A helical minibinder against mitochondrial transcription factor A

A protein surface rich in arginine and lysine poses an awkward problem. Its charges invite acidic partners, but water competes for every salt bridge, and any nonpolar patches among them must be covered without burying a charge unpaired. The target here, mitochondrial transcription factor A from a percomorph fish, offered such a surface. All structures and binding changes described here were computed, and none was observed experimentally.

Target sequence: MAPFSVMTASVSLLAKSLSVLSCTSSLARCTSVLPAAYVIPVKCLTSQATGPPKRPLNGYMRYVQQQKPVITRQNPEIKSVDIIREIAQQWRMMSPEQKQPFEEASLRARVQFKLDLQNYQAQLTPAQVQQQALDKKHRMAKRKAIRKKRELTNLGKPKRPRSPFNIFMSEHFEDARGTTTQAKMKSLLEDWRNLFSHQKQVYTQLAEDDKIRYKNEMKSWEDHMVEIGREDVIRERTLSKKKTATESQATKKETKKSTAHSKTTRKATKSSPSKTIRTAKKT

Starting binder sequence: DWEDIMELMAMAMAAARGSDEFMELLDEFMEAYEGGESDDELADIIQDIIDFLEDFISDDDYDILKSFAGNPANVDMLAQFLYLFSYDIRR

The binder's first and fifth helices lay against target Y60, M61, V81 and I84, while its second and third faced a basic helix running through target K136 to R150. The loop between the latter pair reached target R55. Each design added mutations to the best binder so far, called the baseline.

The first design combined G35S and F52A. Binder G35 had grazed target P52, and F52 had rested on target R150. Predicted affinity increased, and both mutations entered the baseline. S35 formed a hydrogen bond to target R139, while A52 scarcely reached R150. The hydroxyl may have supplied the gain, although neither change was tested alone.

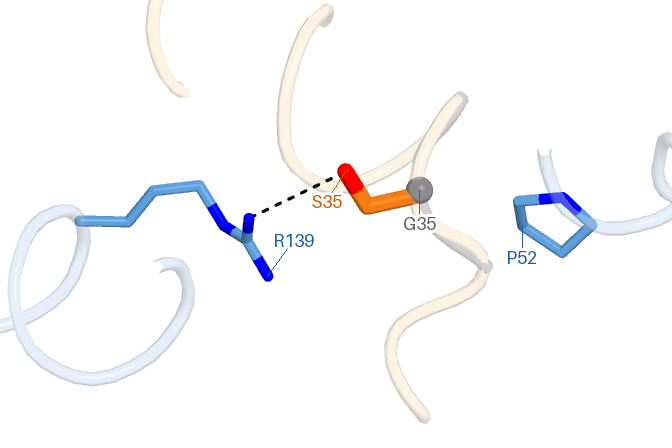
G35S near target P52 and R139, with the old binder overlaid on the new pose, the old side chain gray, the new one orange and target residues blue. Here and below, any dashes link polar atoms that lie close in one sampled model; some don't hold up in repeat predictions, and the text doesn't count them.

Next came I5W, M6F and D55L. Binder I5 had no steady contact, M6 brushed target Y60, M61 and I84, and D55 brushed target R150. Modelled binding was judged equivalent, and the baseline stood. F6 packed against Y60 and M61, but W5 and L55 found no lasting partner, so much of the added nonpolar surface apparently went unused.

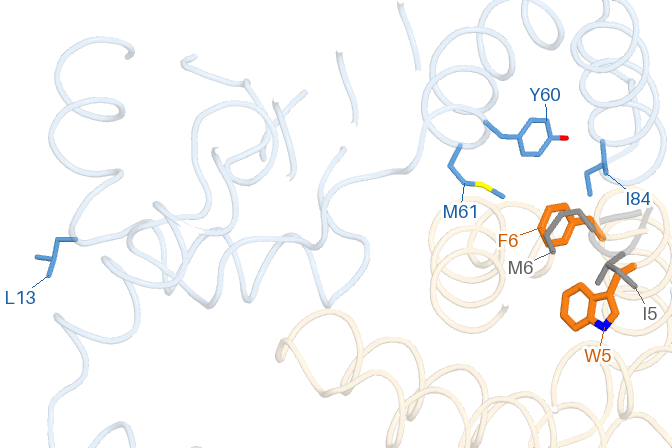
M6F and I5W with target L13, Y60, M61 and I84.

E37Q, Q80W and Y83W were made together. Binder E37 had paired with target R139 and R143 and made a backbone hydrogen bond to target R55. Q80 had bonded to the backbone of target P56 and N58, while Y83 had no steady partner. This binder was predicted to hold far more loosely and was discarded. No reliable pose emerged, so the cause remained uncertain. Losing a charge and replacing a closely fitted amide with a bulky indole were both plausible contributors.

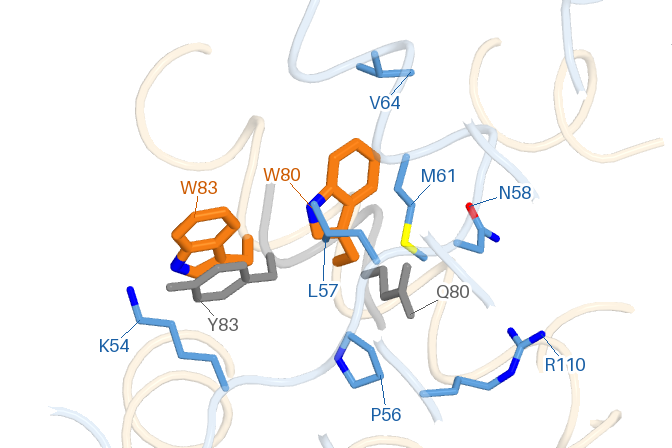
Q80W and Y83W with target K54, P56, L57, N58, M61, V64 and R110.

G36I changed a binder loop glycine that had only skimmed target P52. On this prediction, binding became stronger, and I36 was kept. The isoleucine packed against target P52, R55, F113 and L117, although the salt bridges from binder D39 and D76 to R55 were lost. Because the mutation stood alone, the gain could be assigned to it. Covering a nonpolar patch probably outweighed the missing ion pairs.

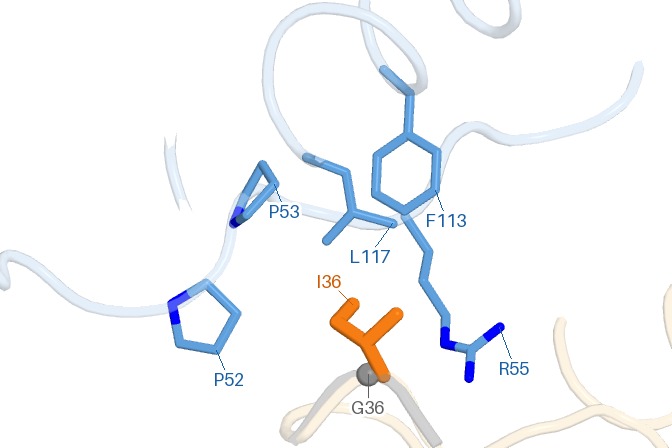
G36I with target P52, P53, R55, F113 and L117.

The following design carried D1S, A10S and Y33Q. Binder D1 had formed a salt bridge with target R92, A10 had lightly touched target V81, and Y33 had packed and hydrogen-bonded against target R55. Per the model, binding declined, and the design was set aside. S1 and Q33 held no steady contacts, and S10 put a hydroxyl against target V81 and I84. Any of these could have been costly, since two removed interactions and the third brought polarity to a hydrophobic surface.

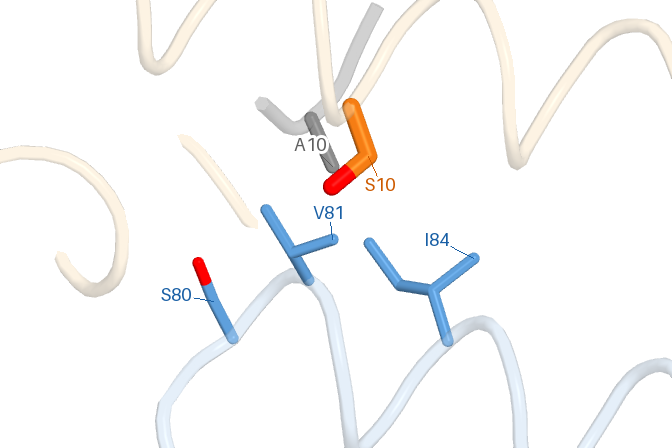
A10S with target S80, V81 and I84.

E31D, E37D and D51L altered three binder acids. E31 had barely reached target R139, E37 had bridged to it, and D51 had met target R150 through packing and a backbone hydrogen bond. The computed interface became neither stronger nor weaker, leaving the baseline unchanged. D31 stayed marginal, and D37 traded its contacts for a backbone bond to target K136. L51 preserved both interactions with R150, suggesting that they did not require a carboxylate.

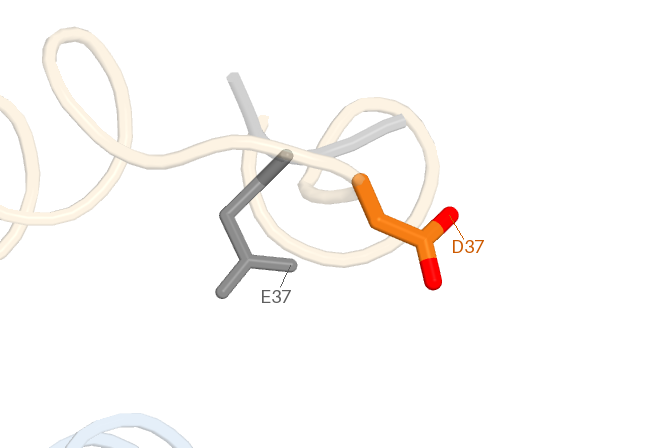
E37D with the old binder overlaid on the new pose and no target residue near enough to draw.

D20K reversed the charge of a binder residue with no steady target contact. Predicted affinity was maintained, and the mutation was not adopted. The lysine also found no partner, and probably lay too far from the basic surface for its charge to matter.

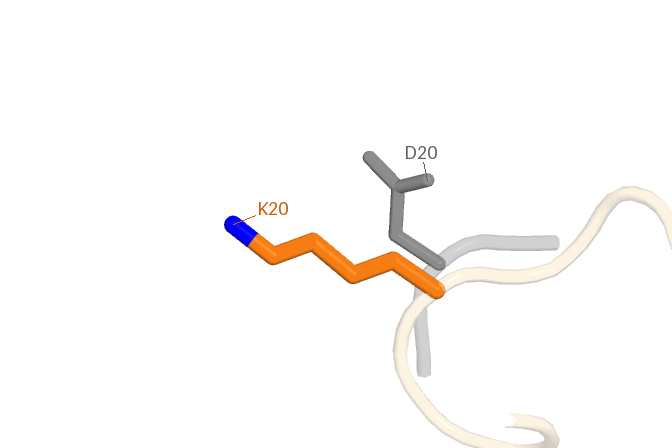
D20K, with no target residue near enough to draw.

D48Y and E54W replaced binder acids that had formed salt bridges with target R147 and R150, respectively. Modelled binding was judged worse, so both acids stayed. Y48 still packed on R147, while W54 had no stable contact. Aromatic bulk seemed a poor substitute for charge pairing here, even though binder D44 picked up a bridge to R147.

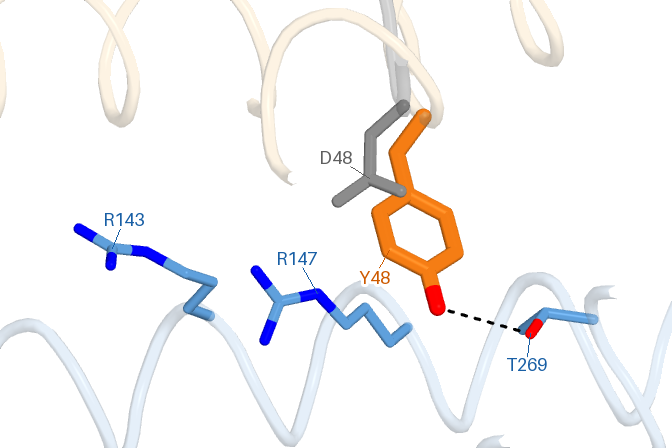
D48Y with target R143, R147 and T269.

M6L, D44E and A52H followed. Binder M6 had packed on target M61, D44 had grazed target R143 and R147, and A52 had grazed target R150. The binder was predicted to hold more tightly, and this design became the baseline. L6 packed on target Y60, E44 formed a salt bridge with R147, and H52 hydrogen-bonded to R150. The longer polar side chains may have closed gaps to the arginines, but the credit belonged to the set.

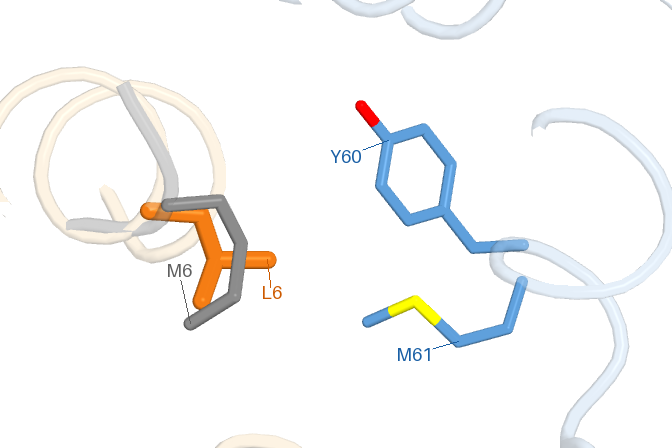
M6L with target Y60 and M61.

Another design joined I45V, M77N and L84V. Binder I45 had rested on target R143, and M77 had brushed target N58 and M61. L84 had packed on target L57 and M61, with a backbone bond to target K68. The prediction was for weaker binding, and none was retained. The pose shifted: V45 kept its contact and N77 bonded to the backbone of N58, but V84 only grazed K68. The new hydrogen bond apparently could not offset the disturbed packing.

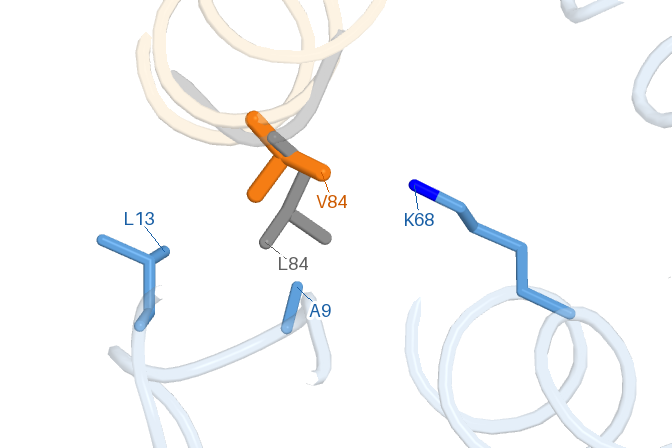
L84V near target A9, L13 and K68, with the old binder overlaid on the new pose.

E37D and I45V were then paired. Binder E37 had bridged target R139 and R143, and I45 had packed on R143. Computed binding moved neither up nor down, and the baseline remained. D37 gave up both bridges for a backbone bond to target K136, while V45 still met R143. New hydrogen bonds from binder Y33 and S38 to target R55 may have compensated.

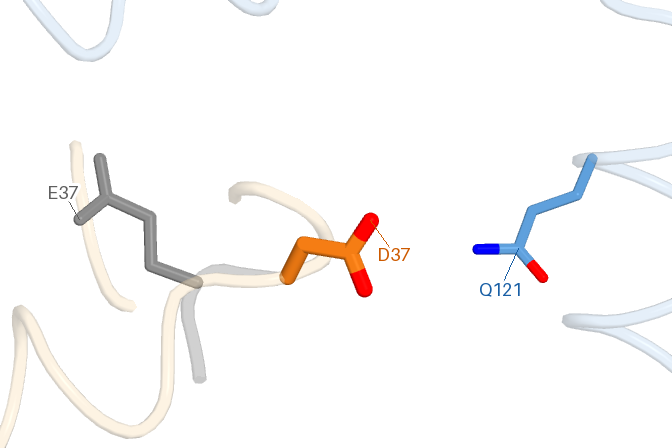
E37D near target Q121, with the old binder overlaid on the new pose.

M11A and A32S changed a binder methionine that packed on target V81 and an alanine that skimmed target R143. The modelled interface became weaker, and the pair was dropped. A11 scarcely reached V81 or target R85, while S32 lay against target R139. Lost hydrophobic cover over V81 was a likely cause, though the serine could also have contributed.

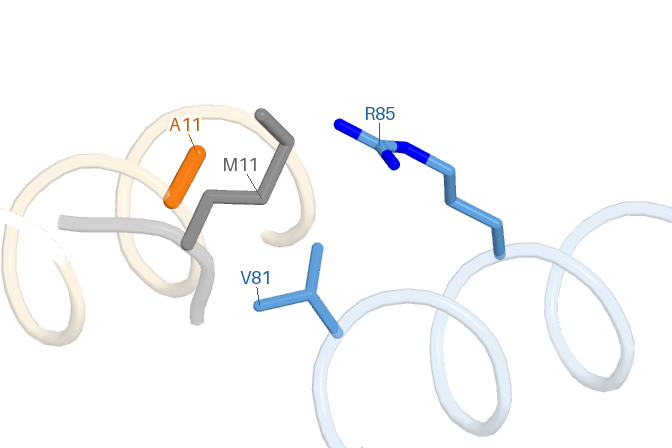
M11A with target V81 and R85.

A14M, E28L and L84V came next. Binder A14 had grazed target V81, E28 had bridged target R143, and L84 had covered target L57 and M61. Predicted affinity held level, and the mutations were not kept. M14 packed on V81, L28 lay on target R139 and K142, and V84 retained L57 and M61. Valine could therefore serve at position 84. With I45V also tolerated, the earlier shifted pose pointed toward M77N or the combination.

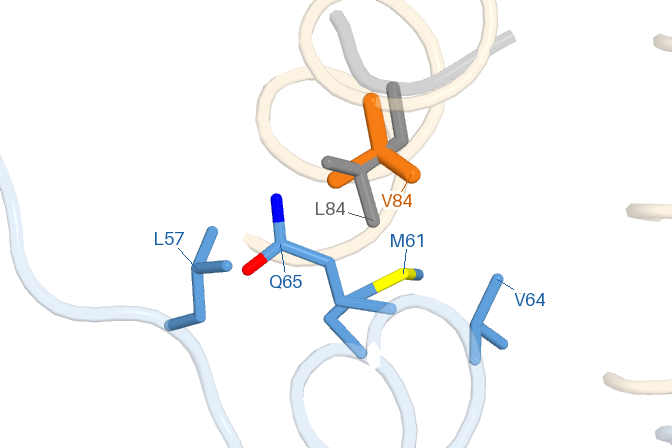
L84V with target L57, M61, V64 and Q65.

E37D was also combined with F85M. Binder E37 had paired with target R139 and R143, and F85 had packed on target S80 and I84. Binding was judged equivalent in the model, so the baseline stood. This time D37 kept the R139 bridge and the backbone bond to target R55. M85 packed on target K68 and I84, suggesting that a flexible hydrophobe could stand in for the ring.

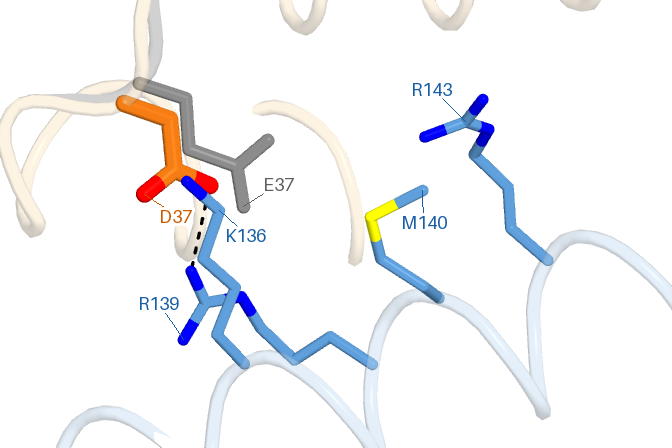
E37D with target K136, R139, M140 and R143.

E3M, E44D and H52A formed a further design. Binder E3 had packed on target A88 and R92, E44 had bridged target R147, and H52 had bonded to target R150. The binder was predicted to hold about as tightly, and the baseline was retained. M3 extended its packing to target Y60 and W91, while D44 and A52 barely met their arginines. Either the methionine and new bridges from binder E21 and E54 to R150 repaid those losses, or E44 and H52 had contributed little.

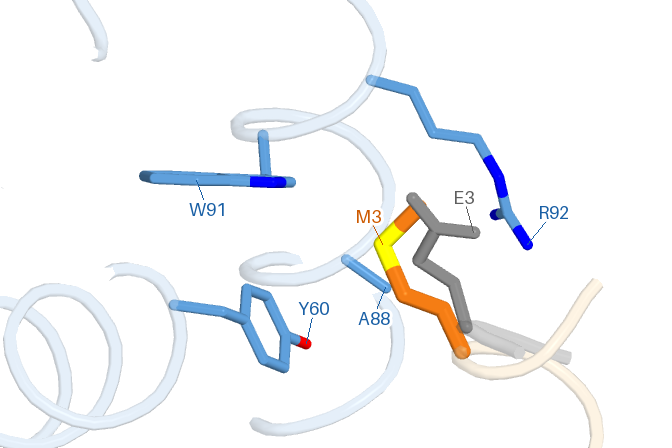
E3M with target Y60, A88, W91 and R92.

The best design overall carried M6L, G35S, G36I, D44E and F52H. It was predicted to bind far better than the starting binder, with a confidently modelled interface.

Final binder sequence: DWEDILELMAMAMAAARGSDEFMELLDEFMEAYESIESDDELAEIIQDIIDHLEDFISDDDYDILKSFAGNPANVDMLAQFLYLFSYDIRR

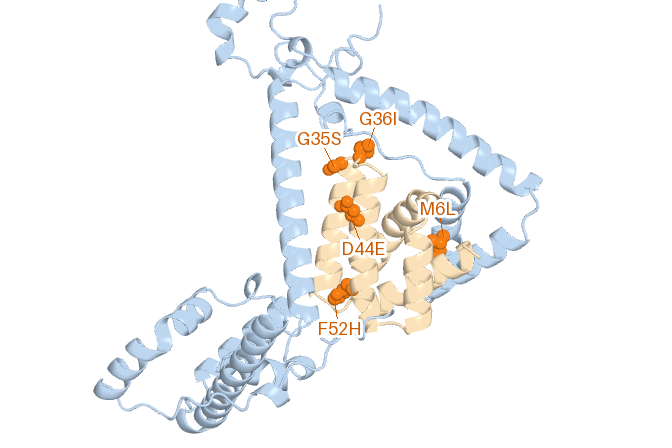
The final complex, with the target pale blue, the binder pale orange and the side chains that differ from the start shown as orange spheres.

The predictions favored nonpolar packing supported by well-placed acids. The clearest preference was for isoleucine over glycine at binder position 36, against target P52, R55 and F113. Binder W2, L6, M11, F81, L84 and F85 covered the surface around target Y60, M61, V81 and I84, with some latitude in size at positions 6, 84 and 85. Binder Y33 lay on target R55, and the amide of Q80 sat against the backbone of target N58. Along the target's basic helix, the favored binder offered acids at 37, 44 and 48 and hydrogen-bonding side chains at 35 and 52, although aspartate served at 37 and the individual worth of the others remained unresolved.

The changes to avoid, all inferred from combined mutations, were aromatics in place of the paired acids at binder positions 48 and 54, tryptophans at 80 and 83 with an uncharged 37, loss of the ring at 33, asparagine at 77 amid trimmed hydrophobes, and smaller or more polar side chains facing target V81. Bulk or charge placed out of the target's reach brought no predicted benefit.